Designing a minibinder against a bacterial sulfotransferase family protein

The site on this bacterial sulfotransferase family protein posed a mixed chemical problem. Its helices and strands presented leucines, valines and methionines, bordered by lysines, arginines and a polar chain end. A binder had to cover the greasy surface while accommodating neighbours that are costly to take out of water.

The target sequence was: MSNDVIVFGVGHSGTSLLTKMLHTLGWKANDADESFVESEGLRAINRDIIANGYSPDHSESQIKFIASLGRPFALKDPRLVETLPHWIASFEAAGLQPTLLMIERDRDALAQSYLDRKEMVGTQPGTRQKTLSELIELASRAFARWPHSKMVIQYENLVQAALLVKENRSMRRSGGLWLDDQSQIASSEVS

The starting design, a helical minibinder of 63 residues, was: MYKEEIKKFLKKKGLDSPPLLKLAIIIMKISGIVPGKEEIKKFLKRFIKVMEEQGEVYEKKKK

Folding the sequences together gives this model.
Amino acid sequence: MSNDVIVFGVGHSGTSLLTKMLHTLGWKANDADESFVESEGLRAINRDIIANGYSPDHSESQIKFIASLGRPFALKDPRLVETLPHWIASFEAAGLQPTLLMIERDRDALAQSYLDRKEMVGTQPGTRQKTLSELIELASRAFARWPHSKMVIQYENLVQAALLVKENRSMRRSGGLWLDDQSQIASSEVS
Amino acid sequence: MYKEEIKKFLKKKGLDSPPLLKLAIIIMKISGIVPGKEEIKKFLKRFIKVMEEQGEVYEKKKK
Repeated sequence: MSNDVIVFGVGHSGTSLLTKMLHTLGWKANDADESFVESEGLRAINRDIIANGYSPDHSESQIKFIASLGRPFALKDPRLVETLPHWIASFEAAGLQPTLLMIERDRDALAQSYLDRKEMVGTQPGTRQKTLSELIELASRAFARWPHSKMVIQYENLVQAALLVKENRSMRRSGGLWLDDQSQIASSEVS
Repeated sequence: MYKEEIKKFLKKKGLDSPPLLKLAIIIMKISGIVPGKEEIKKFLKRFIKVMEEQGEVYEKKKK
């Protein structure tokens, strides 16, 4: 299994959370920005592909970008939902076989997240607006086409795991008079 | 093979839950760590720390 990772999923599915975890655990961030944990080089190429359609000029840019990466990397850009198939040949040409980590989130929760943030789904400058269902379908098809190691993580499980650890550690800290080291604190509080 | 070692470690910490166990197995698998008792223990300590930090971020945003 390759140590290089591409984090993949529809926006608001927790891709930033998962990618930041991987960076903290030692995967190279390279040119990821701090706000969205998105690779700036990857994002720039993807924006151009979406706006102008894929062309041979993109292949040259992709190969140059991939060659610049420190390894093992964890790369993220939600635009990959639309562009990932165009990257398969470029990674293979570079002799790389990244593992694809797809993160999925309940569709109704995704829709609610966009409403809560008052954001438009799937809007990219200069392109047709896509519905949430269209983005989910594109992600599913792109994942199916990925030819190397791939796995799915459910957003809800990622969040539950993080909160379980936080609550367990908080209880240990706040209860200076609490149970000894074999405490059975956590399981019922997560559900 | 190493699933039981991960489960034992998490159980001692009171963190033996299916979502966390599954995630730990996935992340260890992609890390390329060669399974040994000390390597597994070192990874899990760091992983738990990272998960705690992400849980703090998530609790602040709580939505």

All structures and binding effects here came from computational prediction, so they are plausible estimates rather than measurements. Each candidate was made from, and compared with, the best design so far, called the incumbent. Replacements always refer to the binder.

1. Basically, L15R/P19W/V50I/E59Q pushed predicted binding sharply downward. In the binder's loop, L15 had rested on target L164, V165 and N168; arginine lost L164 and brought its positive charge near target R172. On helix 3, Q59 gave up the salt bridge to target K166, while I50 kept the valine's partners. W19 added target I153, and the pose moved. The charge changes looked like the likeliest culprits, though neither was tested alone.

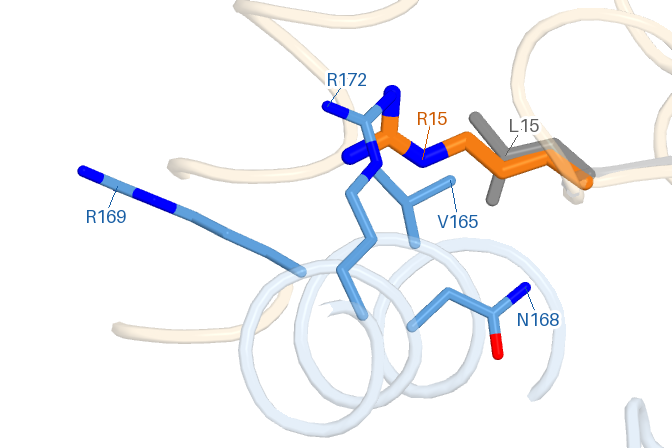
L15R near target V165, N168, R169 and R172, with the old binder laid onto the new pose, the old side chain gray, the new one orange and target residues blue. Each close-up shows one of several predicted models, with close polar atoms joined by dashes; the text counts only contacts that most of the models share.

2. The G32T/I48N variant's predicted grip on the target was far looser than before. Loop residue T32 only grazed target M1, and N48 on helix 3 stayed as marginal to target V165 as isoleucine had been. Elsewhere, binder K13 approached the like-charged target R172, and binder E52 lost its salt bridge to target R173. The replaced residues' own contacts did not explain so large a drop.

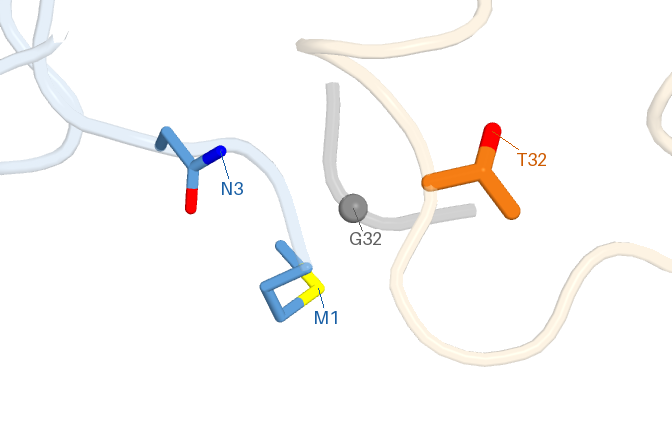
G32T beside target M1 and N3.

3. The expected effect of L20K/I27L/F47V/Y58M on affinity was detrimental. On helix 2, K20 traded leucine's contact with target V165 for hydrogen bonds to the target backbone at A161 and L163. On helix 3, M58 lost target L163 and the tyrosine's hydrogen bond to target Y155, though it reached A162. Binder L27 and V47 both settled against target L25 in a shifted pose, apparently too little compensation.

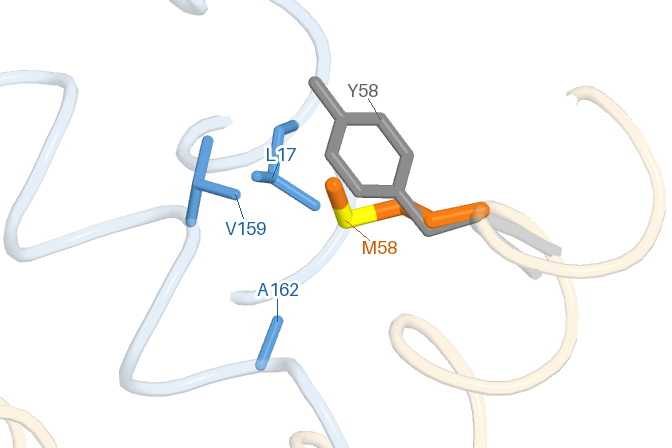
Y58M with target L17, V159 and A162, the old binder superimposed on the new pose.

4. K13Y/P19V/I30W/G32Y drove modelled binding downward. I30 on helix 2 had sat against target W27, T99 and M151; tryptophan added V5, L101 and a backbone hydrogen bond to N3. Binder Y32 also reached target N3, V19 added target A161, and Y13 stayed peripheral. However, the binder shifted, its L23 and I26 leaving target L158 and I153, respectively. The extra bulk may have levered helix 2 out of place.

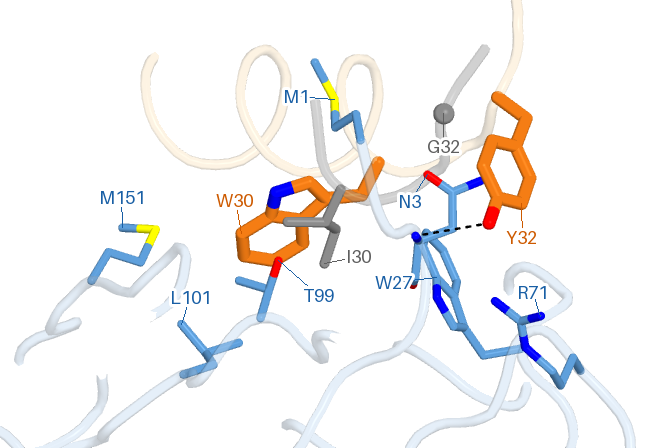
I30W/G32Y among target M1, N3, W27, T99, L101 and M151.

5. With E53D, the computed grip was neither tighter nor looser. The helix 3 glutamate had only brushed target T24, and the shorter aspartate had no lasting partner. A few contacts elsewhere lapsed, but this acid seemed to contribute little. The starting design remained the incumbent.

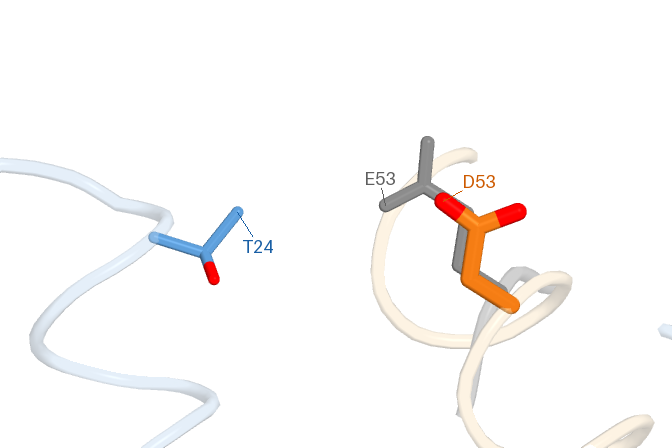
E53D next to target T24.

6. For P19A/L20N/I30A/Y58V, the predicted effect on affinity was harmful. A19 kept the proline's contact with target N157. Polar N20 lost target V165, A30 fell back to glancing contacts around target W27, and V58 no longer touched or hydrogen-bonded to target Y155. Reduced hydrophobic coverage was a reasonable explanation, but no single replacement could be blamed.

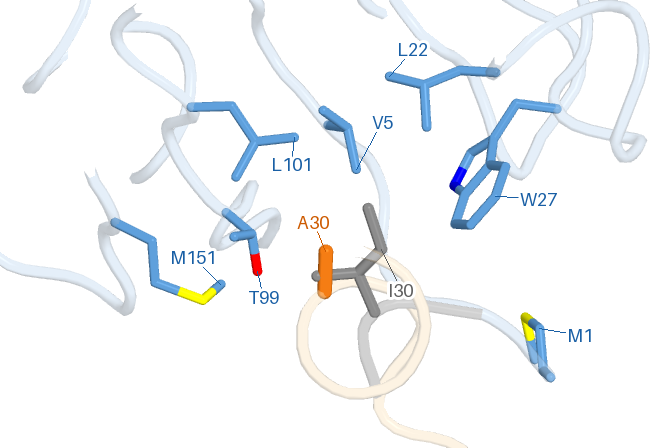
I30A facing target V5, L22, W27, T99, L101 and M151.

7. P19A alone pushed predicted binding upward. Early in helix 2, alanine lay against target N157 just as proline had. The gains appeared farther along, where binder I27 met target W27 and the backbone of binder S31 hydrogen-bonded to target N3, although binder E52 lost its bridge to target R173. Removing the rigid ring perhaps let the helix seat differently. This candidate became the incumbent.

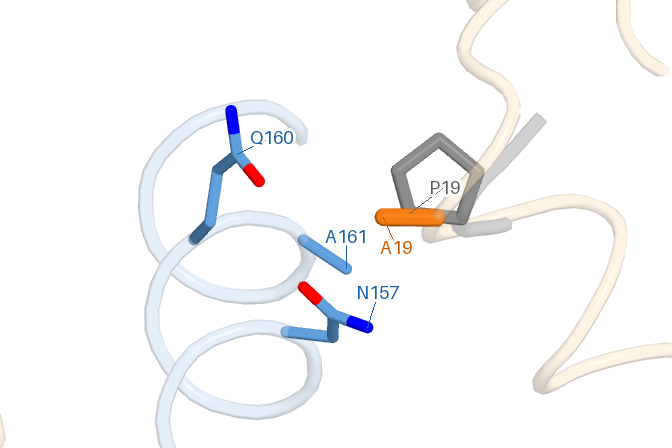
P19A beside target N157, Q160 and A161.

8. The I30A/I48L variant's modelled hold was about the same as before. A30 exchanged isoleucine's contacts with target V5, W27, T99 and M151 for L101, while binder S31 formed a backbone-to-backbone hydrogen bond with target N3. L48 still only skimmed target V165. Backbone pairing may have offset the lost packing. Neither replacement was kept at this point.

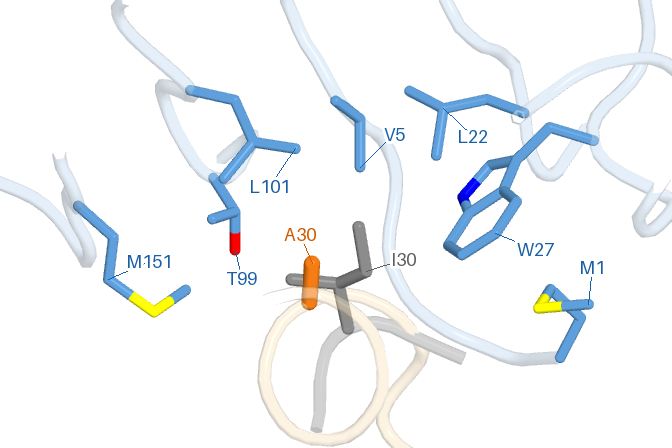
I30A with target M1, V5, W27, T99, L101 and M151.

9. No real effect on affinity was expected from E56D. This helix 3 position stayed against target K166 and gained a salt bridge to target R169, while binder S31 lost its hydrogen bond to target N3. Surface ion pairs often barely repay the cost of shedding water, which may have applied here. The incumbent stood.

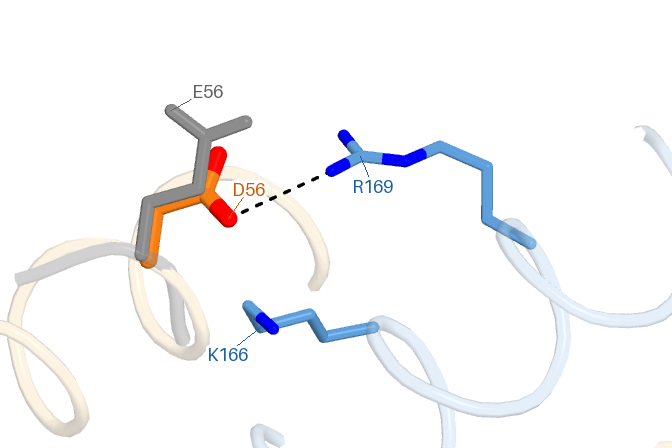
E56D near target K166 and R169.

10. Basically, Q54L/V57E moved computed binding upward. On helix 3, glutamine had touched target L17, whereas leucine lay against target M21, a suitably nonpolar partner. V57 had lacked a steady partner, and glutamate there formed a salt bridge with target K20. Both made chemical sense, but their shares could not be separated. The pair joined P19A in the new incumbent.

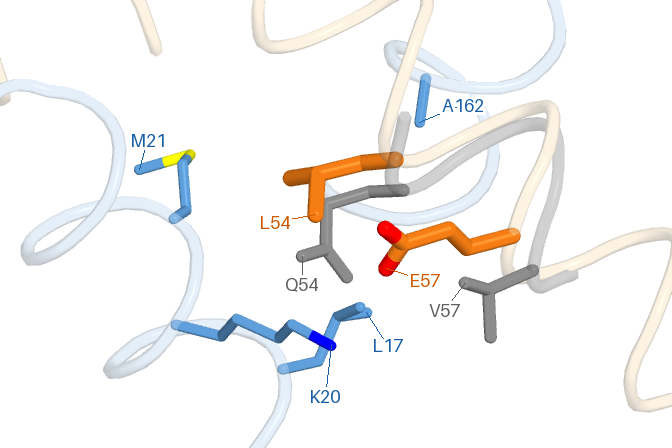
Q54L/V57E with target L17, K20, M21 and A162.

11. The L23V/I30A/I48L/E56Y variant's predicted grip was tighter than before. V23 kept target I153 and L158 and added N157. A30 gave up side-chain packing but hydrogen-bonded through its backbone to target N3. L48 now rested on target V165, and Y56 remained against target K166. Since I30A/I48L had been neutral earlier, the gain probably involved the other replacements or the changed background. All four were carried forward.

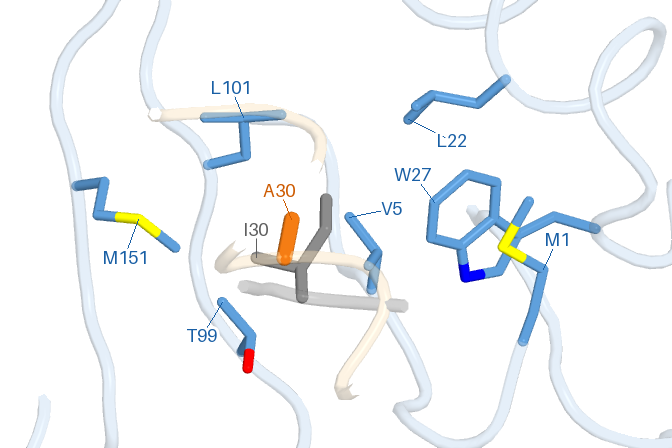
I30A amid target V5, L22, W27, T99, L101 and M151.

12. The modelled effect of V23E/S31R/K49R/E59K on affinity was severely detrimental. E23 put a charge beside nonpolar target I153 and lost L158. R31 lacked the serine's backbone pairing with target S2 and N3, retaining just a backbone hydrogen bond to N3. K59 reversed the charge facing target K166 and disengaged, and R49 found no partner. The pose shifted, plausibly under several mismatches at once.

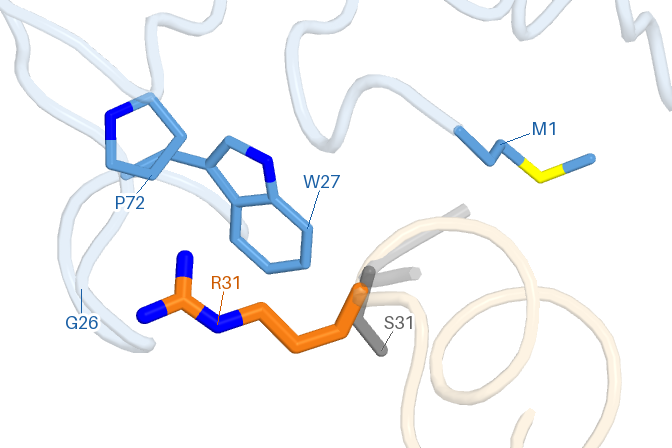
S31R near target M1, G26, W27 and P72.

13. L20V moved predicted binding essentially nowhere. Valine kept the leucine's contacts with target A161 and V165 and picked up target L164, which binder L15 released. A smaller hydrophobic residue thus seemed adequate at this helix 2 position, but the incumbent was retained.

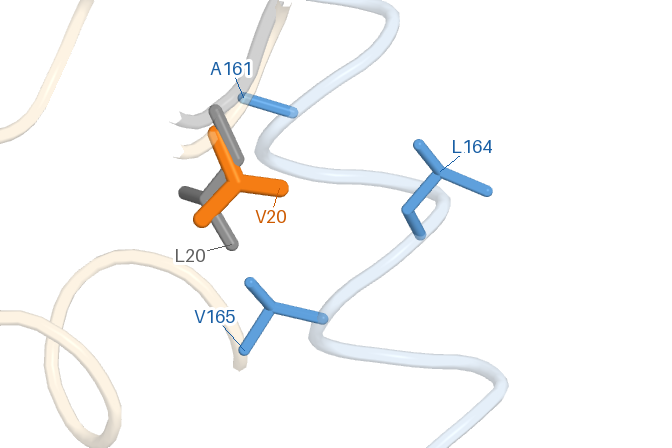
L20V against target A161, L164 and V165.

14. The E52Q variant's expected grip was no tighter or looser than before. The helix 3 glutamate had formed salt bridges with target R169 and R173; glutamine instead leaned on target M171 and hydrogen-bonded to its backbone. Either those bridges were worth little or the new contact compensated. The replacement was not kept.

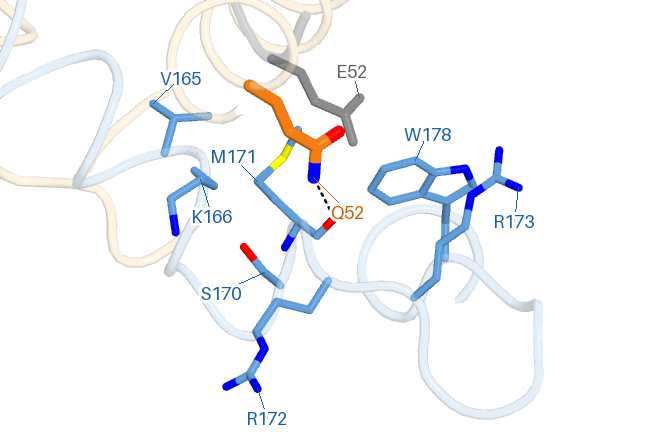
E52Q with target K166, S170, M171, R172 and R173.

15. The predicted effect of K12Y/L15V/S31E/Y56Q on affinity was unfavourable. The shorter V15 lost target L164 and V165, keeping only N168. E31 still lay against target W27 but no longer hydrogen-bonded to S2 or N3, and binder I27 came away from target L22 and W27. On helix 1, Y12 found target S183, while Q56 stayed against target K166. The losses at both ends of helix 2 probably outweighed the tyrosine's new contact.

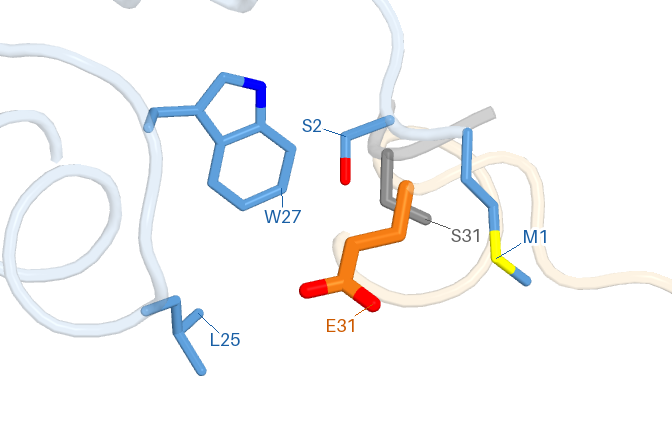
S31E next to target M1, S2, L25 and W27.

16. Basically, E53R/E59S left computed binding where it was. R53 reached target T24, which glutamate had only grazed. S59 lost target L163 and swapped the salt bridge to target K166 for a hydrogen bond. A neutral polar partner may have sufficed for that lysine, or the two changes may have cancelled. The incumbent stayed.

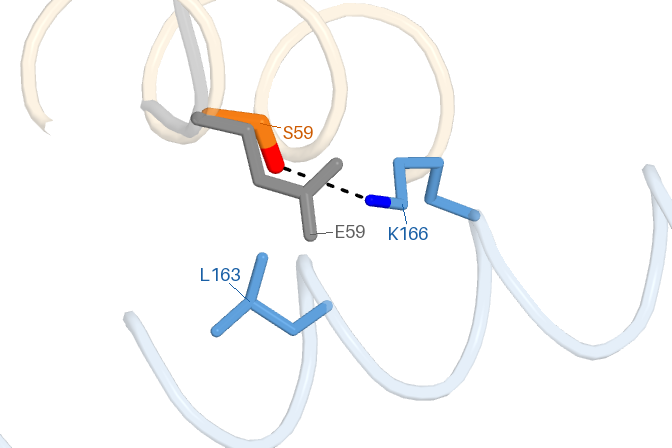
E59S beside target L163 and K166.

17. The V23R/A30L/F43L/R46Q variant's modelled grip was far looser than before. In the incumbent, V23 sat against target I153, N157 and L158, A30 hydrogen-bonded to target N3, R46 to the backbone of target L25, and F43 merely brushed target M1. The variant could not be placed reliably, so there were no new contacts to interpret. A long, charged arginine at the largely nonpolar site of V23 was one plausible cause.

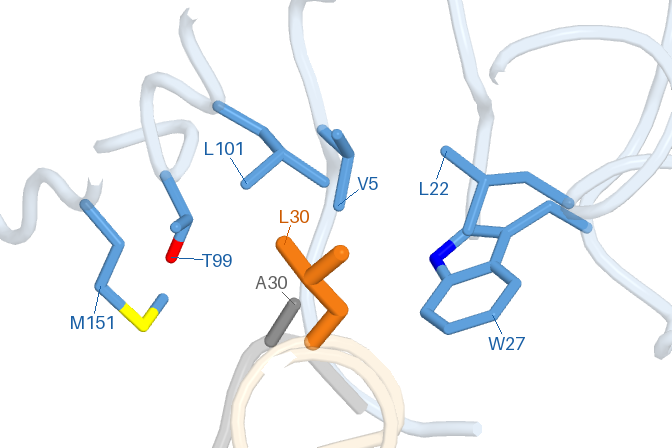
A30L among target V5, L22, W27, T99, L101 and M151, with the variant laid onto the earlier design's pose.

18. The expected effect of G32R/F43A/L48E/E52D on affinity was strongly detrimental. Beforehand, the G32 backbone had hydrogen-bonded to target S2, L48 had rested on target V165, and E52 had bridged to target R169 and R173. No trustworthy pose emerged, so any explanation was speculative. An acid at 48 would suit the target valine poorly, and losing the phenylalanine or the loop glycine may have unsettled the binder's own fold.

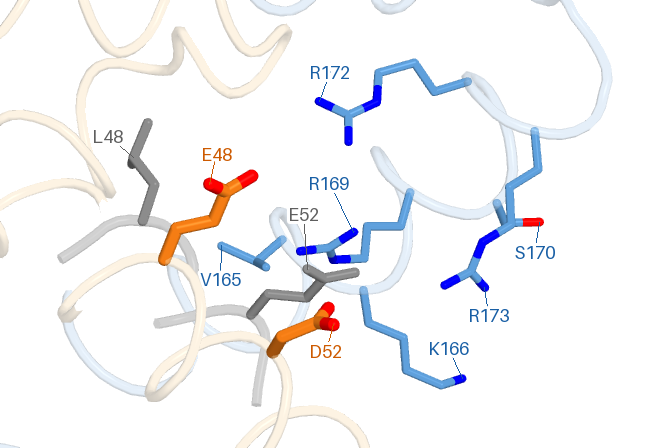
L48E/E52D with target V165, K166, R169, S170, R172 and R173.

The best design overall was candidate 11, which carried P19A/L23V/I30A/I48L/Q54L/E56Y/V57E. It was predicted to bind far better than the starting design, with a confidently modelled interface.

Its sequence was: MYKEEIKKFLKKKGLDSPALLKVAIIIMKASGIVPGKEEIKKFLKRFLKVMEELGYEYEKKKK

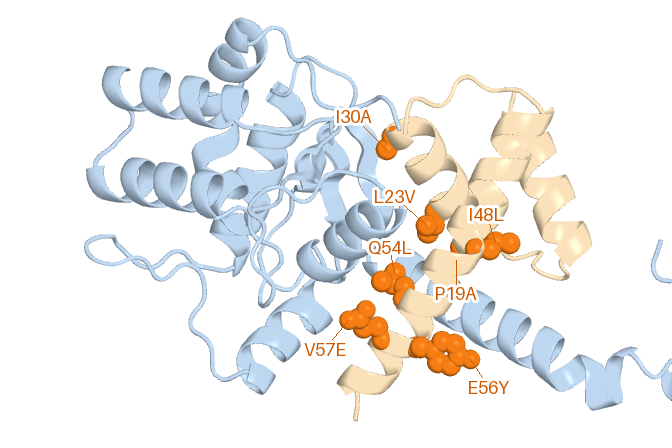
The whole final complex, with the target pale blue, the binder pale orange and the side chains that differ from the start as orange spheres.

Overall, the predictions favoured two binder helices presenting nonpolar faces to the target. On helix 2, that meant alanine at 19, the only gain isolated by a single replacement, then leucine or valine at 20 and aliphatic residues at 23, 26 and 27. On helix 3, L48, V50, M51, L54 and Y58 covered the target helices around M21 and A162, with loop residue L15 extending the coverage to target L164. Small residues at binder positions 30 to 32 suited backbone hydrogen bonding to target S2 and N3. At the rim, binder E52, E57 and E59 met the target's arginines and lysines, although glutamine at 52 was tolerated, as was serine at 59 alongside E53R.

The predictions disfavoured candidates with charged or polar side chains at binder positions 15, 20, 23 or 48, larger residues at 31 or 32, a bulky tryptophan at 30, no tyrosine at 58, or a positive charge facing target K166 or R172. Those warnings all came from combined replacements, so each is an inference. The favoured pattern was a snug hydrophobic centre, room for backbone pairing at the end of helix 2, and acidic or neutral partners for the target's basic rim.